Client: This site on the HEPN domain-containing protein from Larkinella sets a greasy helical face beside loops rich in polar side chains. How can one antibody satisfy both?

Consultant: It has to cover hydrophobic surface while giving buried polar groups partners to replace water. Every structure and binding verdict here is predicted, and none is measured.

Client: The target sequence is: MFESIRSYFRLNRLAKAIYEAQQNQYPTFVQAAQACHKLIRKTRKDYSIVKHQQDEVYWVVRAKSAKALAQEGHTIL

The starting Fv is: VH: EVQLQQSGAELVRPGASVKLSCTASGFTITNKYMHWVKQRPEQGLEWIGRIYAGNGKTEYDPSFQGKATITADTSSNTAYLELSSLTSEDTAVYYCTRLEVKPNNYKFYWGQGTSVTVSS VL: DIQMTQSPASLSASVGETVTITCRASGNIFKQLAWYQQKQGKSPQLLVYNANKLADGVPSRFSGSGSGTQYSLKINSLQPEDFGSYYCQHGLLMPPWTFGGGTKLEVK

Predicted starting complex, target first:
């Protein structure tokens, strides 16, 4: 079992990542890929596509958020 | 039409075990998390845990470790909750539930609940 | 390790009134908060998710708001079918799920 402080930071990062993901949701990989390319060009920052572990929804998020989502069981594509 | 149909009410003695069922229709549980929630009379809701039915991976709230065992049978599209060493504190309604996530359209499916009464 | 403090525990109101129920989280939950209605003898029904998104089929007299640690459910112009219990919940996509203690909304 992790320390209370360590658990707090993990849960905080996950909540932030989910909130970011919820701002960039797409029903198909193609739509997510198109959005991902546009965001990379606009912001000059790296983005990843993450598929929800259960349902057909695709998230476009920054790399740190993608890592947090993957640790929860979602799939980085 | 998505439905979660739960098994019937249980009247059991202290120290016994009980196994509750939750059968899904309208979707296949194999690649889904199925959750269990407890509600004692006149009290709030408590998350027990979840199972990813396809691989049997479970996660429990710490207060239910050793009390609850969640299993699934993908061939019957059914999740189970087993409660052991029953006491009066286990008298409650037990719900199974699933969250479906779609872009801007979350849906939450709840079974009708199973009442468990632990009586001496 | 997030705790939810819901208030009030009980509330009496008349049809047509506007009521507000609040939840405070022990830390920032980044709008990862849902609201449920539960009528006597029935399972909970999702009203609001992501703090302010109405679930499908929920009347527009319900609204959620908040950010950080403070969240509210507002019910405008109460209808007879709105009486029952209300719960907030953190952690839909991030178990463990943590529920507020509930608010019993009763007819005056």
């Amino acid at each position: 079992m992790f320390e209370s402080i360590r658990s707090y930071f993990r849960l905080n990062r996950l909540a932030k990542a989910i909130y970011e993901a919820q701002q960039n949701q797409y029903p198909t990989f193609v739509q997510a890929a198109q959005a991902c390319h546009k965001l990379i060009r606009k912001t000059r920052k790296d983005y990843s596509i993450v598929k929800h572990q259960q349902d057909e929804v695709y998230w476009v998020v920054r790399a740190k958020s993608a890592k947090a989502l993957a640790q929860e069981g979602h799939t980085i594509l | 039409e998505v439905q979660l149909q739960q098994s019937g009410a249980e009247l059991v003695r202290p120290g016994a075990s009980v196994k509750l069922s939750c059968t899904a229709s309208g979707f296949t549980i194999t690649n889904k998390y199925m959750h269990w929630v407890k509600q004692r009379p006149e009290q709030g809701l408590e998350w027990i845990g979840r199972i990813y039915a396809g691989n049997g991976k479970t996660e429990y709230d710490p207060s239910f470790q050793g009390k609850a065992t969640i299993t699934a049978d993908t061939s019957s599209n059914t999740a189970y909750l087993e409660l052991s060493s029953l006491t009066s504190e286990d008298t409650a309604v037990y719900y199974c539930t699933r969250l479906e996530v779609k872009p801007n359209n979350y849906k939450f499916y709840w079974g009708q609940g199973t009442s468990v009464t632990v009586s001496s | 390790d997030i705790q939810m403090t819901q208030s009030p525990a009980s509330l009496s109101a008349s049809v047509g009134e506007t009521v507000t129920i609040t939840c405070r989280a022990s830390g920032n939950i980044f709008k990862q908060l849902a609201w449920y209605q539960q009528k006597q003898g029935k399972s909970p029904q999702l009203l609001v998710y992501n703090a302010n998104k109405l679930a499908d089929g929920v009347p527009s007299r319900f609204s959620g708001s908040g950010s950080g640690t403070q969240y509210s459910l507002k019910i405008n112009s109460l209808q007879p079918e709105d009486f029952g219990s209300y719960y907030c919940q953190h952690g839909l996509l991030m178990p463990p799920w943590t529920f507020g203690g509930g608010t019993k909304l009763e007819v005056k």

Numbering runs sequentially along each chain. Antibody residues carry HC or LC, for heavy or light chain, and unprefixed residues are the target's. What about LC N28→Y, LC I29→F and LC Q32→L?

Consultant: This mutant is expected to be a weaker binder than the start. In CDR-L1, LC Y28 reaches Y8, but LC F29 finds no lasting partner. LC L32 covers A15, I18 and Y19, yet cannot keep glutamine's hydrogen bond to Q22, which may be the cost.

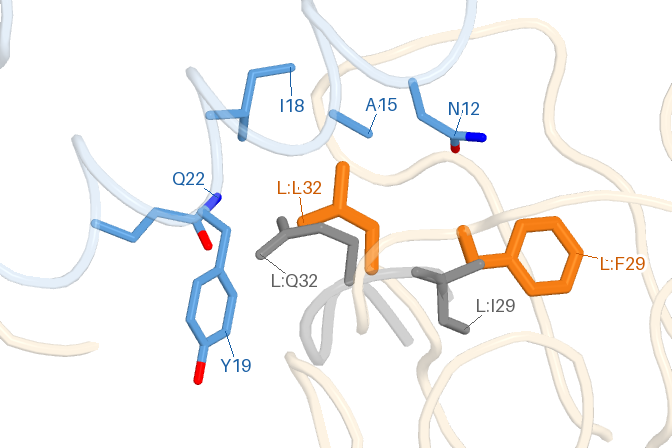
LC Q32→L and LC I29→F near target A15, I18, Y19 and Q22, with old side chains gray, new ones orange and target residues blue. Each close-up shows one of several predicted models, with close polar atoms joined by dashes; some don't hold up in repeat predictions, and the text doesn't count them.

Client: And LC F30→P with LC L93→I?

Consultant: Expect a far weaker binder. The original LC F30 lies across N12, A15, K16 and Y19, and LC L93 rests against I18. The mutant cannot be placed reliably, so losing that helix coverage is only a plausible explanation.

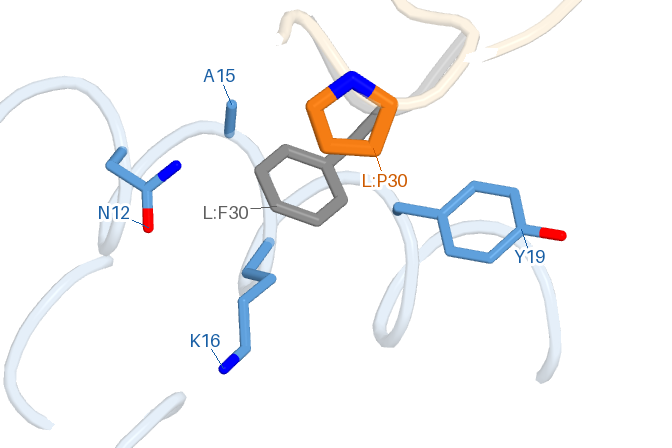
LC F30→P, overlaid on the earlier pose, by target N12, A15, K16 and Y19.

Client: HC Y52→F, LC F30→N and LC Q32→P?

Consultant: Again a much weaker binder is expected, with no trustworthy pose. The mutations remove the hydroxyl that bonds to the Q53 backbone, the ring against the helix and an amide partner for Q22. Their effects cannot be separated.

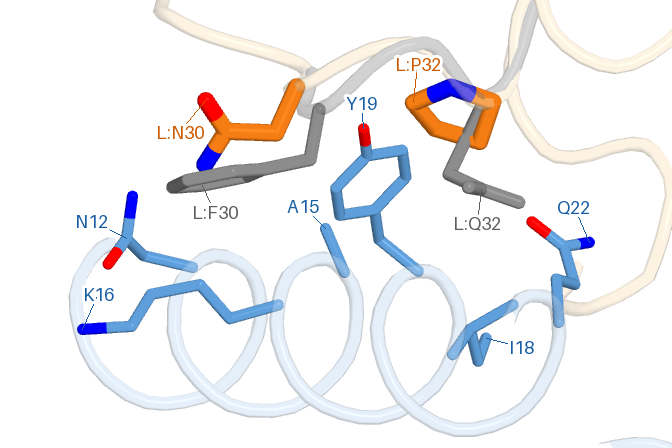
LC F30→N and LC Q32→P, overlaid on the earlier pose, by target A15, Y19 and Q22.

Client: How about HC P103→N with LC I29→F?

Consultant: The pair is expected to make a weaker binder. In CDR-H3, proline nestles against Q25, Y26, P27 and V57, whereas asparagine offers just a backbone hydrogen bond to Q25, probably a poor trade. LC 29 only grazes A15 either way.

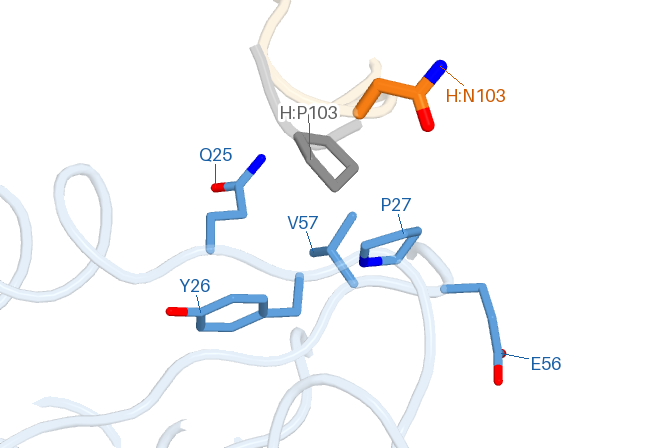
HC P103→N beside target Q25, Y26, P27 and V57.

Client: HC N31→T and LC F30→Q?

Consultant: A weaker binder is the expectation. HC 31 stays at the fringe near Q54. LC Q30 keeps A15 and K16 but loses N12 and Y19, suggesting that a broad ring covers this helix better than a narrow amide.

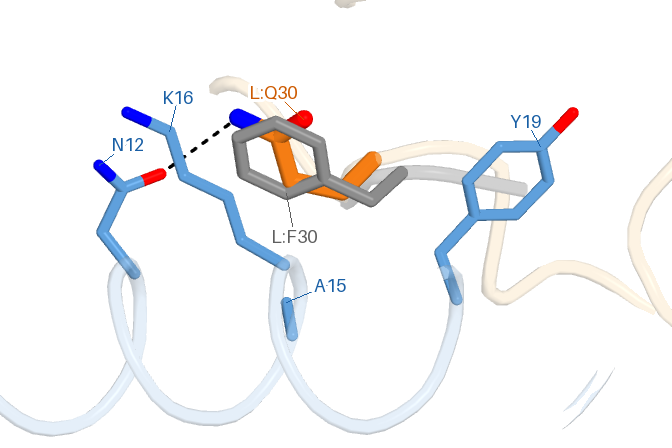
LC F30→Q beside target N12, A15, K16 and Y19.

Client: What of HC N31→L, HC L99→R and LC N50→Q?

Consultant: That should be a far weaker binder. HC 31 remains peripheral, and HC 99 goes from skimming Q54 and D55 to hydrogen bonding with H52. However, the longer LC Q50 touches Q22 without asparagine's hydrogen bond, and the HC R50 salt bridge to E72 disappears.

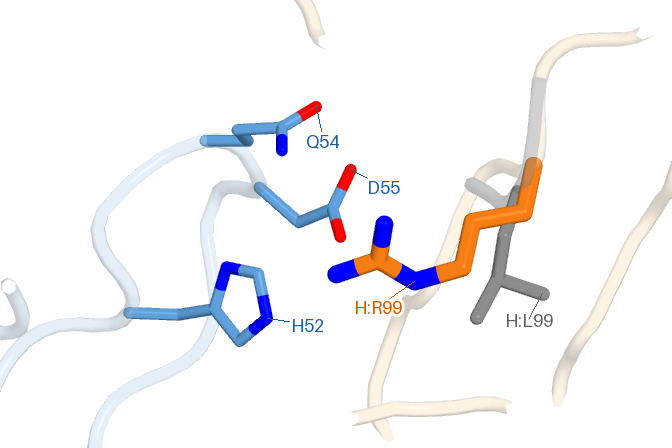
HC L99→R near target H52, Q54 and D55.

Client: HC E100→R, HC V101→I and LC P95→Y?

Consultant: This one is expected to be a stronger binder, and all three mutations carry forward. HC E100 holds a negative charge close to D55; arginine likely relieves that repulsion, though it hardly touches D55. Isoleucine keeps valine's H52 contact and backbone bond to D55, and adds packing against D55 and V57. LC 95 still only brushes E72.

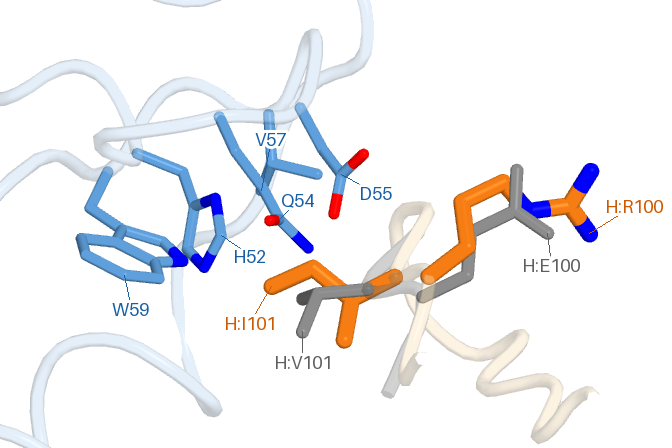
HC V101→I and HC E100→R among target H52, D55 and V57.

Client: From there, HC L99→H, HC I101→W and HC P103→H?

Consultant: Against the best design so far, expect a much weaker binder. The histidines gain backbone hydrogen bonds to Q54 and Q25, but HC 101 loses its packing against D55, HC 103 loses V57, and HC Y106 lets go of Q22. The larger rings may fit these loops poorly.

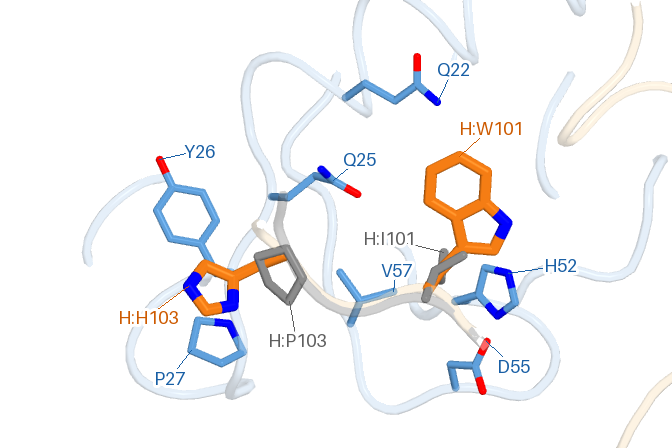
HC I101→W and HC P103→H around target Q25, H52, D55 and V57.

Client: LC N50→T with LC Y95→W?

Consultant: A stronger binder is expected, so both stay. In CDR-L2, threonine preserves asparagine's hydrogen bond and packing with Q22 and also leans against Y19; its hydroxyl and methyl suit such a mixed patch. Tryptophan still skims E72, and now L11 too. Either mutation could contribute.

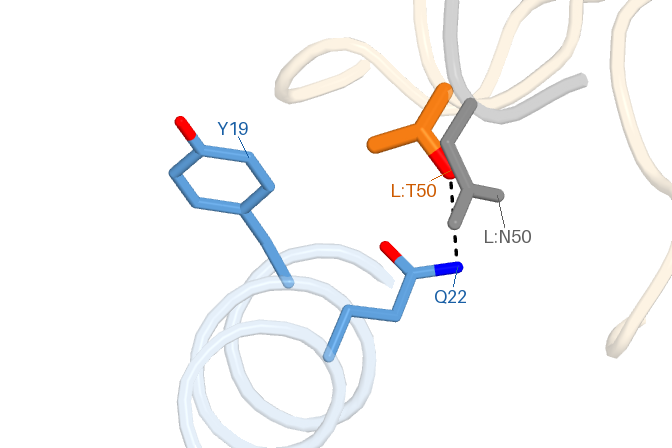
LC N50→T beside target Y19 and Q22.

Client: HC F108→M and LC M94→L?

Consultant: Together they are expected to give a stronger binder, the new best design so far. In CDR-L3, leucine covers the same hydrophobic patch as methionine: L11, L14, A15 and I18. HC 108 has no persistent target contact either way. Elsewhere, HC N104 and HC Y106 gain hydrogen bonds to Q25, and HC P103 regains V57, though the mutated residues' own contacts don't explain why.

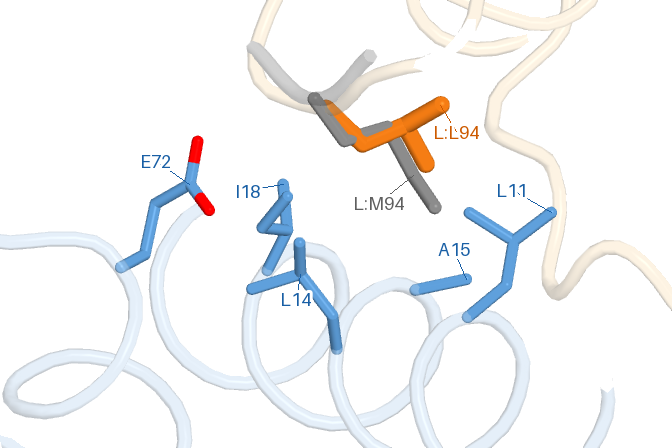
LC M94→L against target L11, L14, A15 and I18.

Client: HC R100→Y with HC Y106→F?

Consultant: Here the expectation is a weaker binder. HC Y100 makes fuller contact with D55 than arginine does, but HC F106 lacks the hydroxyl that bonds to Q22 and Q25, a likely loss. The E72 salt bridge also goes.

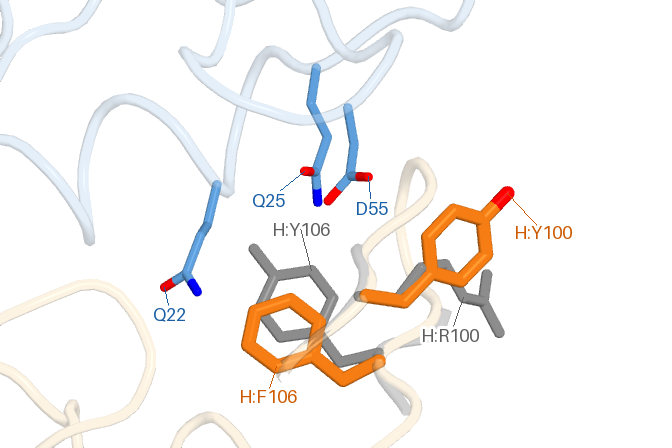
HC Y106→F and HC R100→Y near target Q22, Q25 and D55.

Client: HC Y33→Q and LC L93→A?

Consultant: They should produce a weaker binder. In CDR-H1, glutamine bonds to Q53 and retains the backbone bond to Q54, but gives up tyrosine's packing against Q54. Alanine scarcely reaches I18, which leucine covers. The E72 bridge and the Q25 bonds vanish as well.

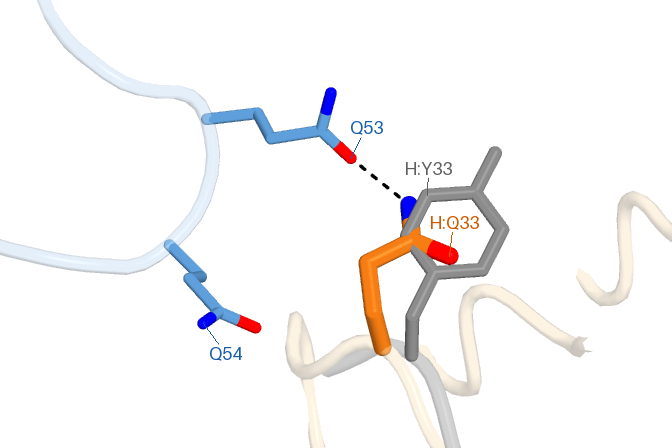
HC Y33→Q beside target Q53 and Q54.

Client: HC K102→P, HC Y106→L and HC M108→T?

Consultant: A far weaker binder is expected, and its placement is too uncertain to read contacts. Leucine cannot supply tyrosine's bonds to Q22 and Q25. The other positions have little or no target contact beforehand, but proline might distort CDR-H3.

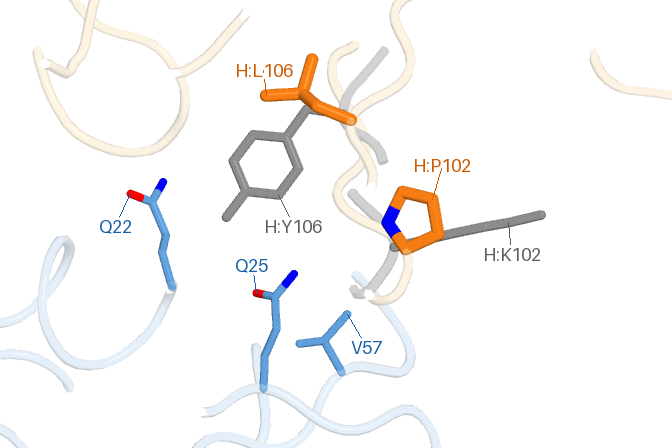
HC K102→P and HC Y106→L, overlaid on the earlier pose, by target Q22, Q25 and V57.

Client: HC I101→V with LC L93→Y?

Consultant: This is expected to be a much weaker binder. Valine keeps D55 and V57 but loses H52. Tyrosine extends beyond I18 to Q22, H52 and W59, while the E72 bridge and the HC Y106 bond to Q25 break. Its bulk may displace neighbours, so touching more residues need not help.

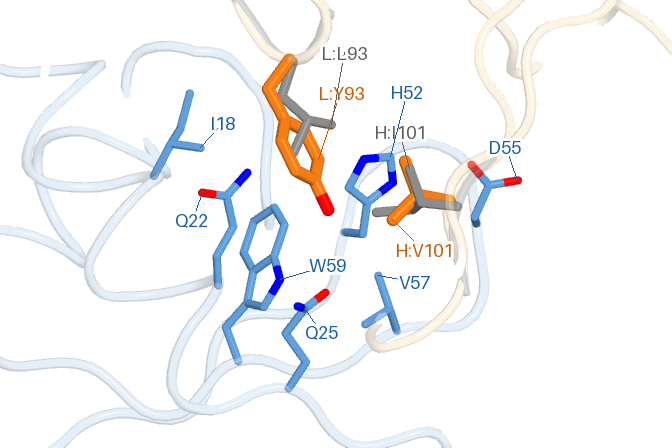
HC I101→V and LC L93→Y among target I18, Q22, H52, V57 and W59.

Client: HC R50→H and LC L94→Y?

Consultant: Expect a weaker binder. In CDR-H2, histidine is shorter than arginine and mostly uncharged, and the salt bridge to E72 is lost. Tyrosine covers the same helix patch as leucine, so the missing bridge is the more visible suspect.

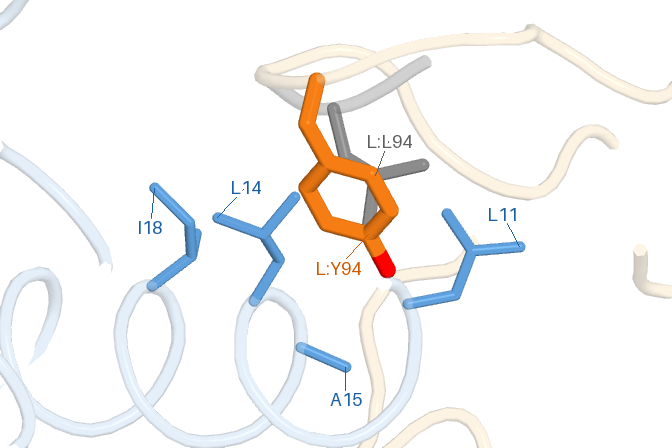
LC L94→Y against target L11, L14, A15 and I18.

Client: HC R98→N with LC Q32→I?

Consultant: The mutant is expected to be a far weaker binder. Asparagine exchanges the D55 salt bridge for a hydrogen bond to Q54. Isoleucine keeps A15 and I18 but, like leucine earlier, cannot bond to Q22. Both acid and amide lose a partner, which probably matters.

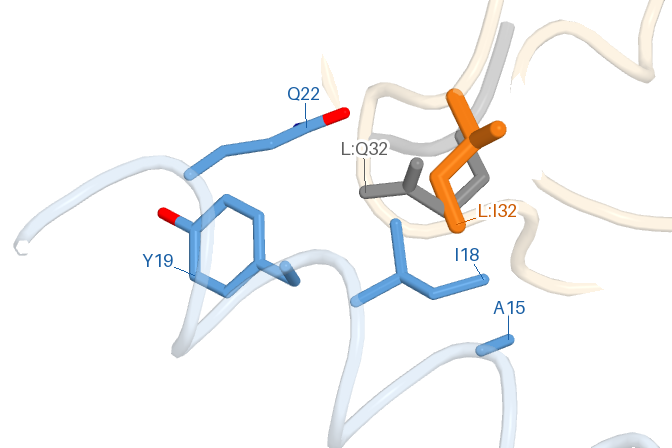
LC Q32→I beside target A15, I18, Y19 and Q22.

Client: Which design comes out best overall?

Consultant: The one carrying HC E100→R, HC V101→I, HC F108→M, LC N50→T, LC M94→L and LC P95→W. It is expected to be a far stronger binder than the start, with a confidently modelled interface in which LC W95 now engages R10 and E72.

Its sequence is: VH: EVQLQQSGAELVRPGASVKLSCTASGFTITNKYMHWVKQRPEQGLEWIGRIYAGNGKTEYDPSFQGKATITADTSSNTAYLELSSLTSEDTAVYYCTRLRIKPNNYKMYWGQGTSVTVSS VL: DIQMTQSPASLSASVGETVTITCRASGNIFKQLAWYQQKQGKSPQLLVYTANKLADGVPSRFSGSGSGTQYSLKINSLQPEDFGSYYCQHGLLLWPWTFGGGTKLEVK

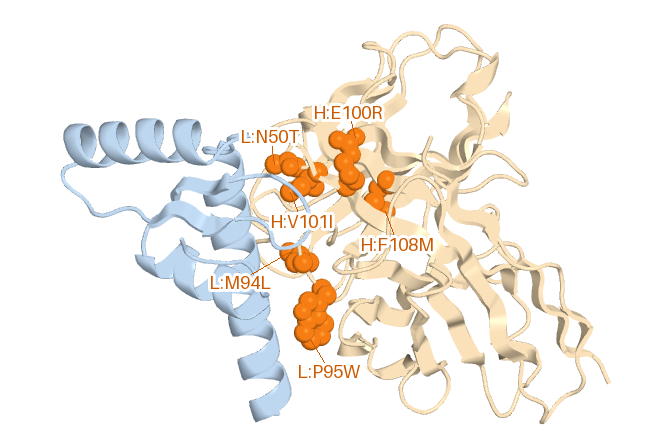
The whole final complex, target pale blue and binder pale orange, with side chains that differ from the start as orange spheres.

Client: So what does this target want from a binder?

Consultant: Mutations come in groups, so single preferences are inferences. On the helix, the predictions favor hydrophobic cover: a ring at LC 30 over N12, A15 and K16, and leucines at LC 93 and LC 94 around I18. Q22 and Q25 call for hydrogen bonding, supplied by LC Q32, LC T50, HC N104 and HC Y106.

At the loops, they favor compact nonpolar HC I101 and HC P103 against V57, and aromatic HC Y33 against Q53 and Q54. The acids want arginines: HC R98 for D55 and HC R50 for E72. They disfavor a negative charge near D55, large rings at HC 101 or LC 93, prolines at LC 30 or LC 32, and purely greasy replacements for the partners of Q22.